The surface this binder covers is a mixed one: short helical stretches, a strand edge and the loops between them, with positive, negative and greasy side chains close together. The target is a VOC family protein from Sphingobacterium, and the binder is an 85-residue minibinder that meets it with three helices. Every structure and every binding outcome described here is computed; nothing has been measured.

Target sequence: MIKLDPIIAVKDVLSSARWYEELFGLKNNHGGSNFAVLQDESGETVICLHEWGSHNHPSMTDPTILPGNGLILYFKTTDFESIRGKAEEMEVQIIQDTHRNTNYNRLEFSIKDLDGYYISITEYHNYQG

Starting binder sequence: NPLSGFTPEELEEAELLAGMFAYTLRLELKENGIVEISEAEVRAYWRRFMARFGYSEEKAERYWEVFREEHLESFFRRLRRRARR

In silico complex, binder last:
Amino acid sequence: MIKLDPIIAVKDVLSSARWYEELFGLKNNHGGSNFAVLQDESGETVICLHEWGSHNHPSMTDPTILPGNGLILYFKTTDFESIRGKAEEMEVQIIQDTHRNTNYNRLEFSIKDLDGYYISITEYHNYQG
Amino acid sequence: NPLSGFTPEELEEAELLAGMFAYTLRLELKENGIVEISEAEVRAYWRRFMARFGYSEEKAERYWEVFREEHLESFFRRLRRRARR
Repeated sequence: MIKLDPIIAVKDVLSSARWYEELFGLKNNHGGSNFAVLQDESGETVICLHEWGSHNHPSMTDPTILPGNGLILYFKTTDFESIRGKAEEMEVQIIQDTHRNTNYNRLEFSIKDLDGYYISITEYHNYQG
Repeated sequence: NPLSGFTPEELEEAELLAGMFAYTLRLELKENGIVEISEAEVRAYWRRFMARFGYSEEKAERYWEVFREEHLESFFRRLRRRARR
């Protein structure tokens, strides 16, 4: 078995953790100010947040480069309407508003998180239709 | 035009910082039960926020103009809306 736990670099771990908790209903079960593990309701890790520059990680050393070029954080959810409502409440930056993706026939919208990572949010699907 | 001297890259950076600041400050105000704050107090928070991330006083002052022009009114409107609940 292989599982991917993405780790992204953020300016403020605690604020970003609260933002992901508020928008997606995730839980920050690590609690630290330099690293957060955000889990879904089943306890599965969805994404981790790391401060810039800690532990000499080569991929997290230069905060002057805008992050995430070439990366899409693709969130598939059964709570699409609730999350879209939260995004409006929170006044998150909408990049592409709700539309039906013709490849999978599912609703989606896209946003940027507090640090500018591109997030696509879509109705749950298994890439089969 | 107070924003005419900005490059597109500077505006993108200032916009991200403005959004992060607004969210972070709203969390702090909510957790402390604060429902009103003056513009001068918001500006003081902004200066500390920018200093925390290593921005010079000069750049903090320049980027404050982006927040003030494009975000400050919405920030107060949202704070007032929350206070009425």

The binder's first helix does most of the work. Its Leu16, Leu17 and Met20 lie against the target's Lys11, Leu114, Asp115 and Gly116, while Leu27 covers the target's Arg18. Tyr23 hydrogen-bonds to the backbone of target Arg18 and Trp19 and to Glu22, and also packs against Arg18, Trp19 and Leu114. Thr24 hydrogen-bonds to target Ser15. Charge pairs surround this core: binder Glu12 with target Lys112, Glu31 with Arg18, and, from helix 2, Arg52 with Asp12. Phe53, also on helix 2, packs on Lys11. On helix 3, Ser74 and Arg78 reach target Glu91, and Arg78 also contacts Glu89 and Met90. This design is the first baseline.

The first variant carries two swaps in helix 1, Met20 to Leu and Glu31 to Asp. Its predicted affinity for the target increases, so it becomes the new baseline. Leu20 still packs on target Lys11 and Leu114 but gives up Met20's contact with Asp115. Asp31 keeps the salt bridge with Arg18. On helix 3, Arg77 takes over the salt bridge with Glu91 from Arg78. Both swaps preserve the character of the original side chain, but the contacts don't show which one helps, or why.

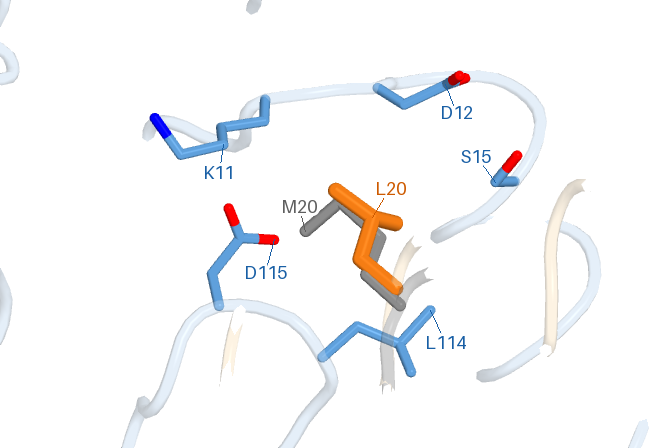
Binder Met20 to Leu beside target Lys11, Leu114 and Asp115, with the old side chain in gray, the new one in orange and the target's residues in blue. These views use one predicted model apiece and draw its polar contacts as dashes; the text counts only contacts that most of the models share.

Next come Tyr23 to Ile on helix 1, Arg52 to Gln on helix 2 and Arg77 to Lys on helix 3. The binder bearing these swaps is predicted to engage the target far less tightly than the baseline does, and the baseline stays. The model gives no reliable placement for this variant, so its new contacts can't be read. In the baseline, Tyr23 bonds to and packs on the target, while Arg52 and Arg77 pair with Asp12 and Glu91. Ile cannot make a side-chain hydrogen bond, which probably contributes to the loss, though the three swaps can't be separated.

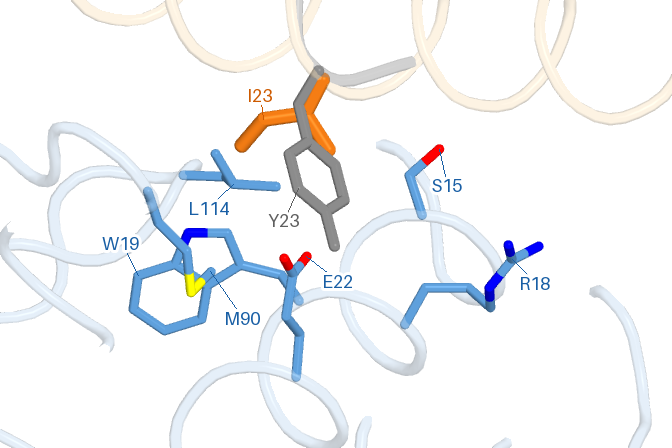
Binder Tyr23 to Ile, laid onto the earlier design's pose, near target Arg18, Trp19, Glu22 and Leu114.

Consider Leu20 to Gln on helix 1 with Arg78 to Gln on helix 3. If this pair is introduced, binding is predicted to weaken, and the baseline is kept. Gln20 still packs on target Lys11 and Leu114 and adds a hydrogen bond to Asp115. Gln78 keeps contact with Glu91 but loses Arg78's hydrogen bond to the backbone of Met90. The likely lesson is that an added polar contact does not make up for the rest, though either swap could be responsible.

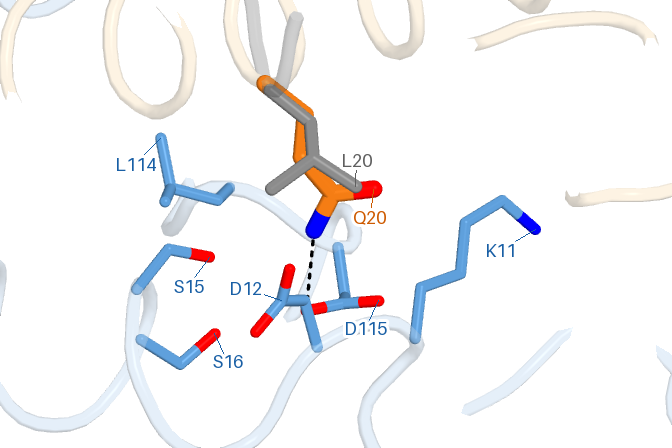
Binder Leu20 to Gln beside target Lys11, Leu114 and Asp115.

The same helix 1 position now takes an aromatic ring, Leu20 to Tyr, alongside Arg81 to Asn on helix 3. Here's the takeaway for this pair: predicted binding deteriorates, and the baseline stands. Tyr20 actually gains contacts, packing on target Lys11, Asp12, Leu114 and Asp115 and hydrogen-bonding to Ser16, Asp115 and the backbone of Asp12. Arg81 only grazes Glu91 beforehand, and Asn81 has no steady contact. Arg78 also loses its hold on Met90. Perhaps the bulkier ring costs more than its new contacts return, but the contacts alone don't settle it.

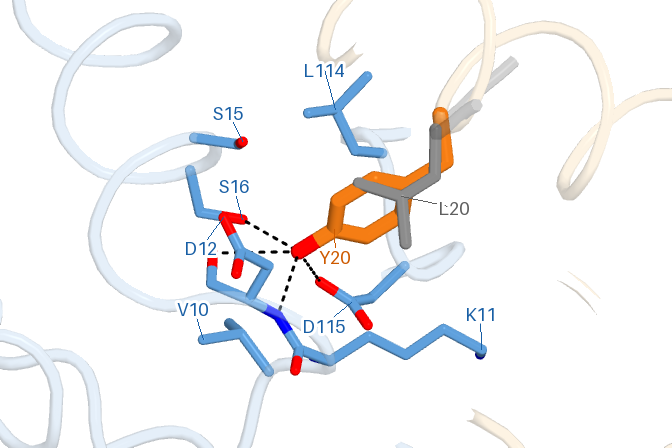
Binder Leu20 to Tyr among target Lys11, Asp12, Ser16, Leu114 and Asp115.

Three scattered swaps follow: Asn1 to Gly and Val35 to Pro in loops, and Arg81 to Glu on helix 3. With them, the binder is expected to bind less tightly, so the baseline is unchanged. Neither loop residue touches the target steadily before or after. Arg81's light contact with target Glu91 disappears when Glu replaces it. Putting a negative charge near another is a plausible cost, but the loop swaps may matter too.

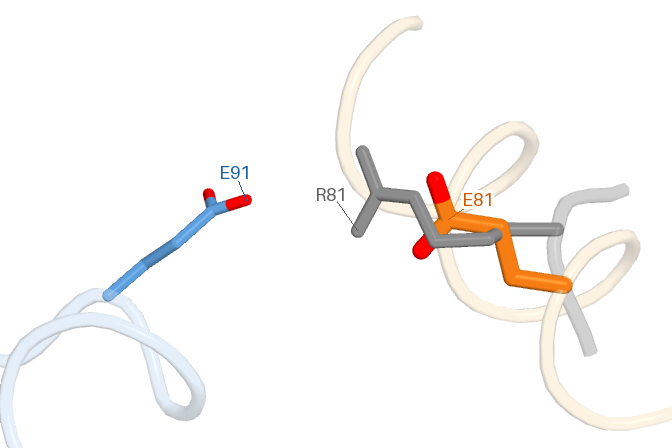
Binder Arg81 to Glu near target Glu91.

Now helix 2 changes, with Arg52 to Lys and Phe53 to Glu, plus Tyr55 to Lys in the loop that follows. This variant's predicted affinity decreases, and the baseline holds. Lys52 keeps the positive charge yet loses the salt bridge with target Asp12. Glu53 still packs on Lys11 and gains a salt bridge with it, while Tyr55's slight contact with Lys11 vanishes. Leu16, Leu17 and Arg78 each lose a packing contact as well. One new charge pair apparently doesn't offset these losses.

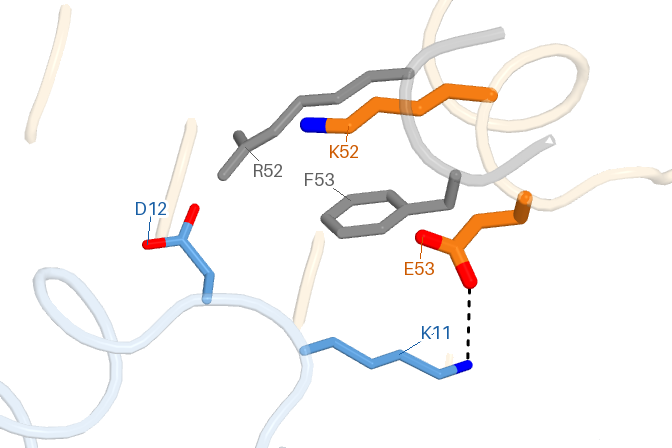
Binder Arg52 to Lys and Phe53 to Glu near target Lys11 and Asp12.

Phe53 changes again, this time to Asp, together with Arg77 to Phe on helix 3. The binder bearing both is predicted to engage the target less tightly than the baseline does, and is set aside. Asp53 hardly reaches target Lys11, where Phe53 packs, and Phe77 has no steady contact in place of Arg77's salt bridge with Glu91. Leu17 also loses its packing on Lys11. A short acidic side chain probably covers Lys11 poorly, but the lost charge pair on helix 3 is just as much a suspect.

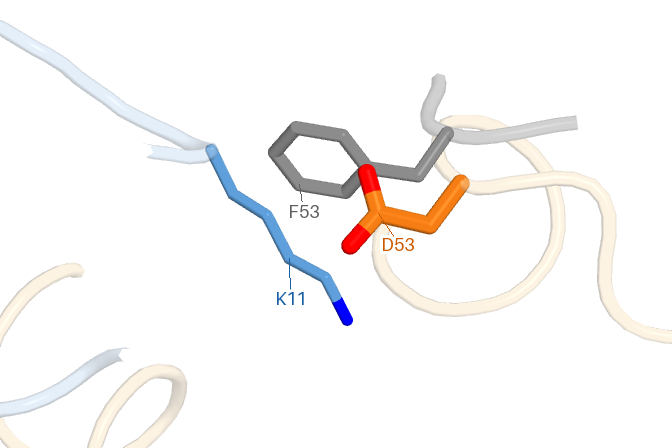
Binder Phe53 to Asp near target Lys11.

The next variant changes one residue on each helix: Glu15 to Gln, Tyr45 to Arg and Arg84 to Ala. If these swaps are introduced, binding is predicted to improve, and the variant becomes the baseline. None of the three positions has steady target contact before or after. Arg78 shifts, losing its Met90 contacts but keeping a hydrogen bond to the backbone of Glu89 and a salt bridge with Glu91. The contacts don't explain the gain, and no single swap can be credited.

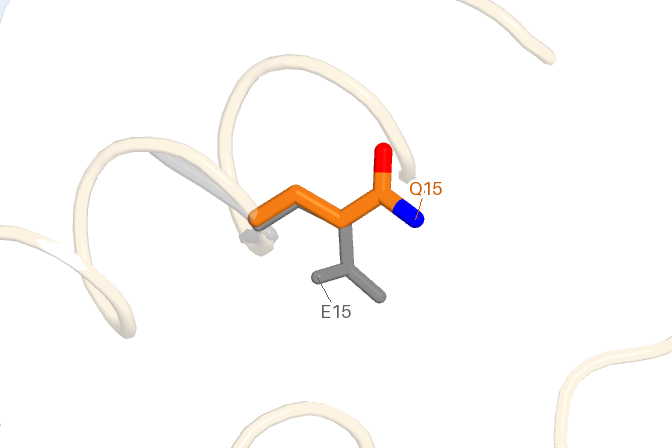
Binder Glu15 to Gln, with no target residue close enough to be drawn.

Against this new baseline, Leu27 on helix 1 becomes Arg and Arg78 on helix 3 becomes Gln. Here's the takeaway for the pair: predicted binding deteriorates sharply, and the baseline remains. Leu27 packs on target Arg18; Arg27 brings a like charge close to it, despite a new salt bridge with Glu22. Gln78 retains contact with Glu91 without the salt bridge. Repulsion at Arg18 is a reasonable suspect, though not an isolated one.

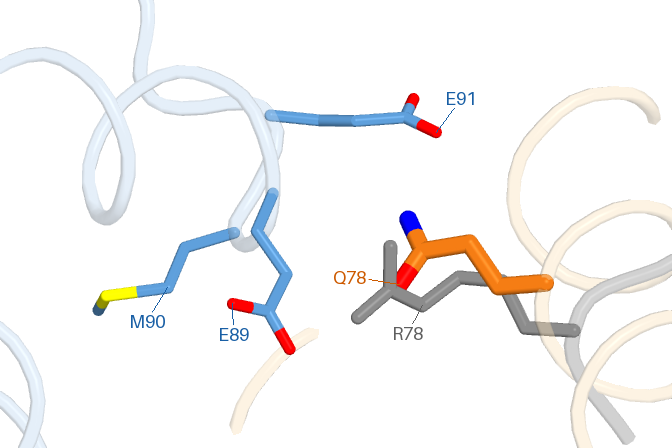
Binder Arg78 to Gln near target Glu89, Met90 and Glu91.

Leu27 to Phe is then paired with Phe53 to Leu on helix 2. With both swaps, the binder is expected to bind far less tightly, so the baseline stays. Phe27 still packs on target Arg18 and adds Ser15, and Leu53 still packs on Lys11. Both positions remain greasy and in contact, so the size and shape of the side chains may matter, but the contact pattern doesn't explain so large a drop.

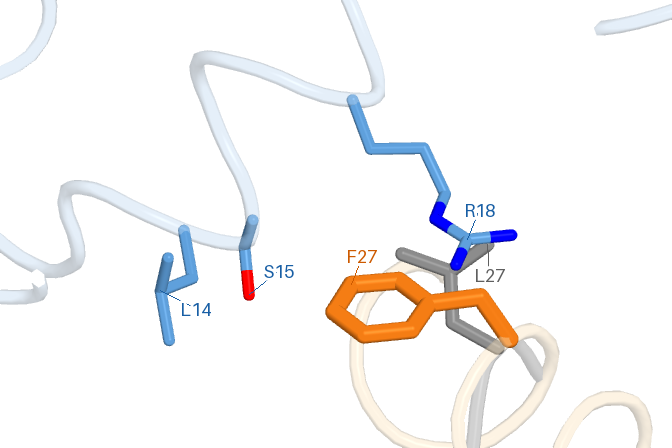
Binder Leu27 to Phe beside target Ser15 and Arg18.

Two central helix 1 positions change next, Leu20 to Lys and Tyr23 to Phe. The variant's predicted affinity decreases greatly, and the baseline is retained. Lys20 forms a salt bridge with target Asp115 and packs on Leu114 but no longer packs on Lys11. Phe23 keeps the aromatic packing on Arg18, Trp19 and Leu114 and adds Met90, yet every hydrogen bond made by Tyr23 is gone. Thr24's bond to Ser15 and Arg77's salt bridge also disappear. Losing Tyr23's polar contacts is a likely part of the cost.

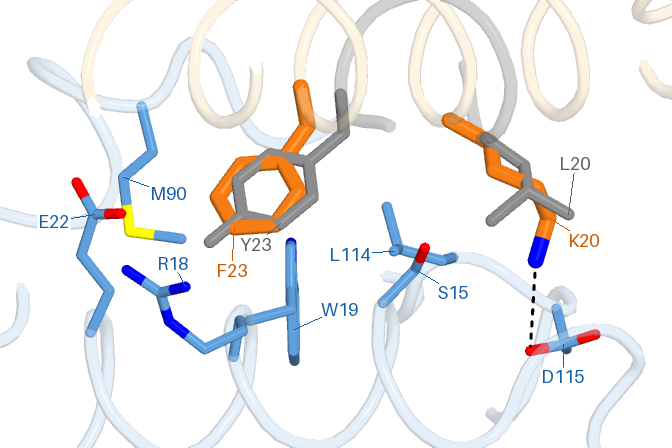
Binder Leu20 to Lys and Tyr23 to Phe among target Arg18, Trp19, Glu22, Leu114 and Asp115.

One swap per helix comes next: Glu12 to Arg, Phe53 to Tyr and Arg77 to Gln. The binder bearing them is predicted to engage the target less tightly than the baseline does, which therefore stands. Arg12 still packs on target Leu66 but loses the salt bridge with Lys112, now facing a like charge. Tyr53 keeps its packing on Lys11 and adds a hydrogen bond to that residue's backbone. Gln77 loses the salt bridge with Glu91. The two missing charge pairs plausibly outweigh the one added bond.

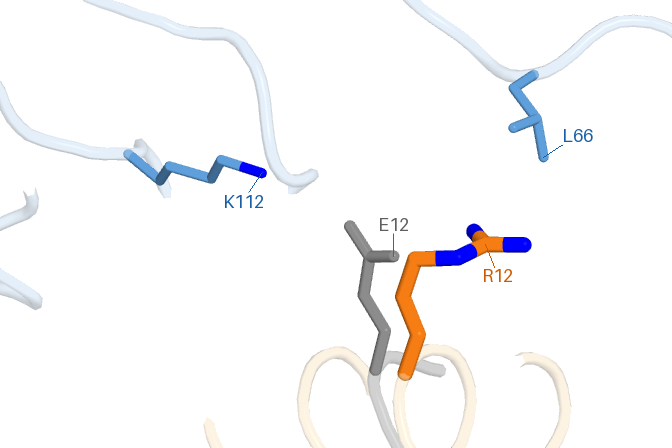
Binder Glu12 to Arg near target Leu66 and Lys112.

Leu17 to Val and Leu20 to Tyr on helix 1 now join Arg52 to Thr on helix 2. If all three are introduced, binding is predicted to weaken greatly, and the baseline is kept. Val17 loses its packing on target Lys11, and Thr52 loses the salt bridge with Asp12. Tyr20 holds Lys11 and Leu114 and bonds to the backbone of Asp12. The smaller Val probably reaches less of the surface, but its share of the loss can't be isolated.

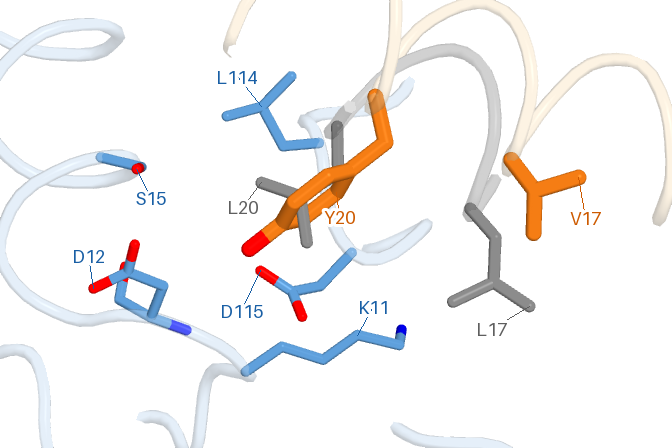
Binder Leu17 to Val and Leu20 to Tyr near target Lys11, Asp12 and Leu114.

Three more helix 1 swaps arrive together: Glu12 to Val, Leu20 to Asp and Leu27 to Tyr. Here's the takeaway for the trio: predicted binding deteriorates badly, leaving the baseline in place. No trustworthy pose emerges, so the new contacts are unknown. What is at stake is Glu12's salt bridge with target Lys112, Leu20's packing on Lys11 and Leu114, and Leu27's packing on Arg18. Val cannot replace the charge at position 12, which may be one part of the loss.

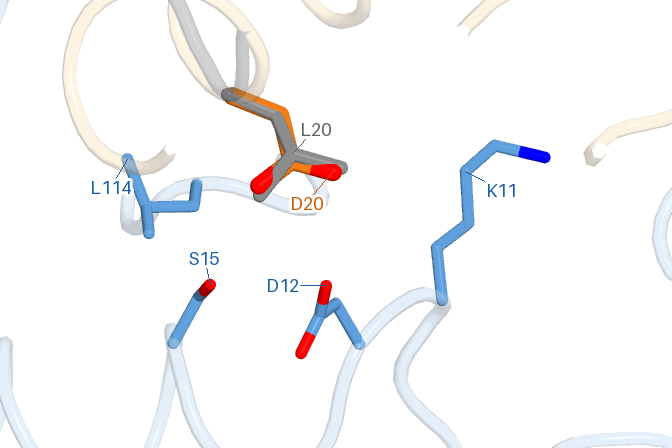
Binder Leu20 to Asp, laid onto the earlier design's pose, near target Lys11 and Leu114.

Glu12 to Arg returns, now with Asp31 to Ile on helix 1 and Tyr55 to Phe in the loop after helix 2. With these swaps, the binder is expected to bind far less tightly, and the baseline is unchanged. Again the modelled placement is too uncertain to compare contacts. In the baseline, Glu12 and Asp31 pair with target Lys112 and Arg18, whereas Tyr55 makes only a faint contact with Lys11. Removing both acidic partners is a likely cause, with their separate shares unknown.

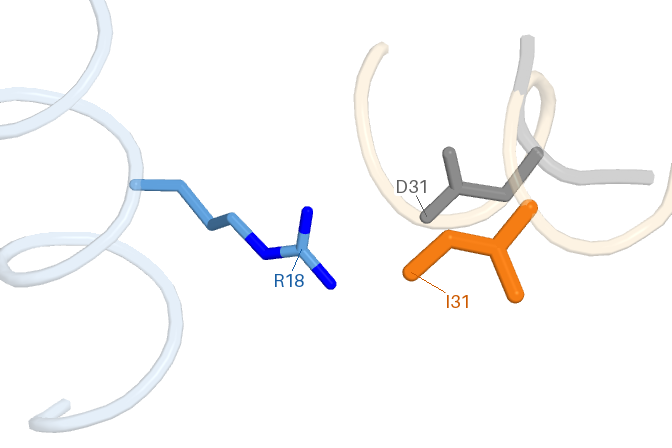
Binder Asp31 to Ile near target Arg18.

Finally, Leu16 to Ile, Leu20 to Ile and Tyr23 to Phe all fall on helix 1. This variant's predicted affinity decreases greatly, and the baseline is not replaced. Ile16 keeps target Asp115 but loses Gly116, while Ile20 retains its packing on Lys11 and Leu114. Phe23 again packs on Arg18, Trp19, Met90 and Leu114 without Tyr23's hydrogen bonds. The salt bridge from Glu12 and the bond from Thr24 vanish too. The loss of polar contacts at position 23 is again a plausible contributor.

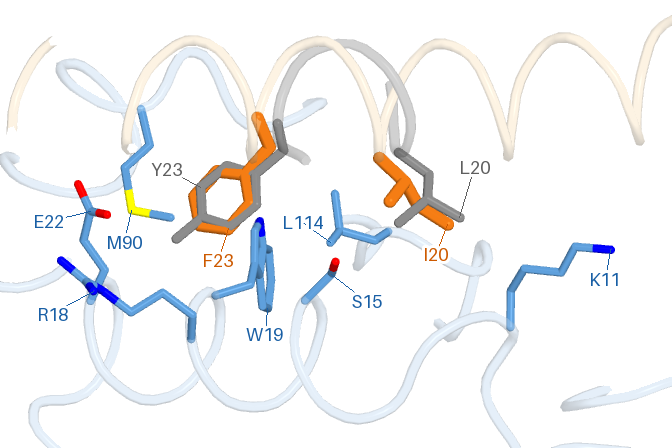
Binder Leu20 to Ile and Tyr23 to Phe near target Lys11, Arg18, Trp19, Glu22 and Leu114.

The best design overall is therefore the baseline set by the Glu15 to Gln, Tyr45 to Arg and Arg84 to Ala variant, which also carries Leu20 and Asp31. It is predicted to bind far more tightly than the starting design.

Final binder sequence: NPLSGFTPEELEEAQLLAGLFAYTLRLELKDNGIVEISEAEVRARWRRFMARFGYSEEKAERYWEVFREEHLESFFRRLRRRAAR

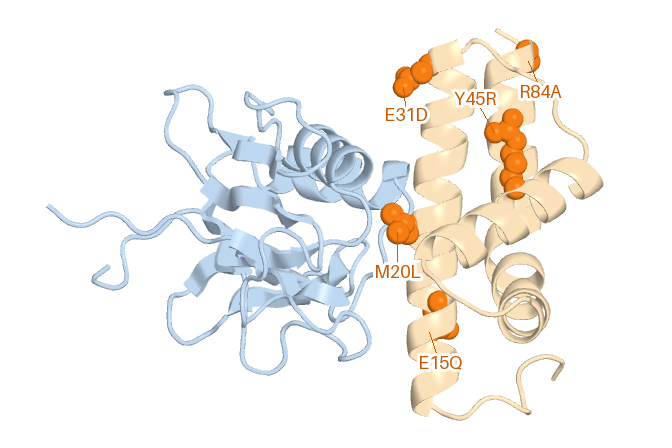
The whole final complex, with the target in pale blue, the binder in pale orange and the side chains that differ from the start as orange spheres.

For this target, the predictions favor a greasy first helix framed by well-placed charges. Leu16, Leu17, Leu20 and Leu27 suit the surface formed by Lys11, Arg18, Leu114, Asp115 and Gly116. At position 20, Gln, Tyr, Lys, Asp and Ile all appear in weaker variants, even when they gain contacts, though always beside other swaps. Position 27 likewise favors Leu over Arg, Phe or Tyr. Position 23 favors Tyr, which combines aromatic packing with hydrogen bonds; both variants with Phe there, and the one with Ile, fare far worse.

Around that core, the predictions favor an acid at position 12 for Lys112, a short acid at 31 for Arg18, and Arg at 52 and 77 for Asp12 and Glu91. Phe at 53 is favored over Glu, Asp, Leu or Tyr for covering Lys11, and Arg at 78 over Gln. The patterns to avoid are like charges facing each other and a new polar contact bought by giving up established ones. Because every variant combines swaps, these remain preferences rather than proven single-residue effects. The gain from changes away from the interface is also a reminder that contacts don't tell the whole story.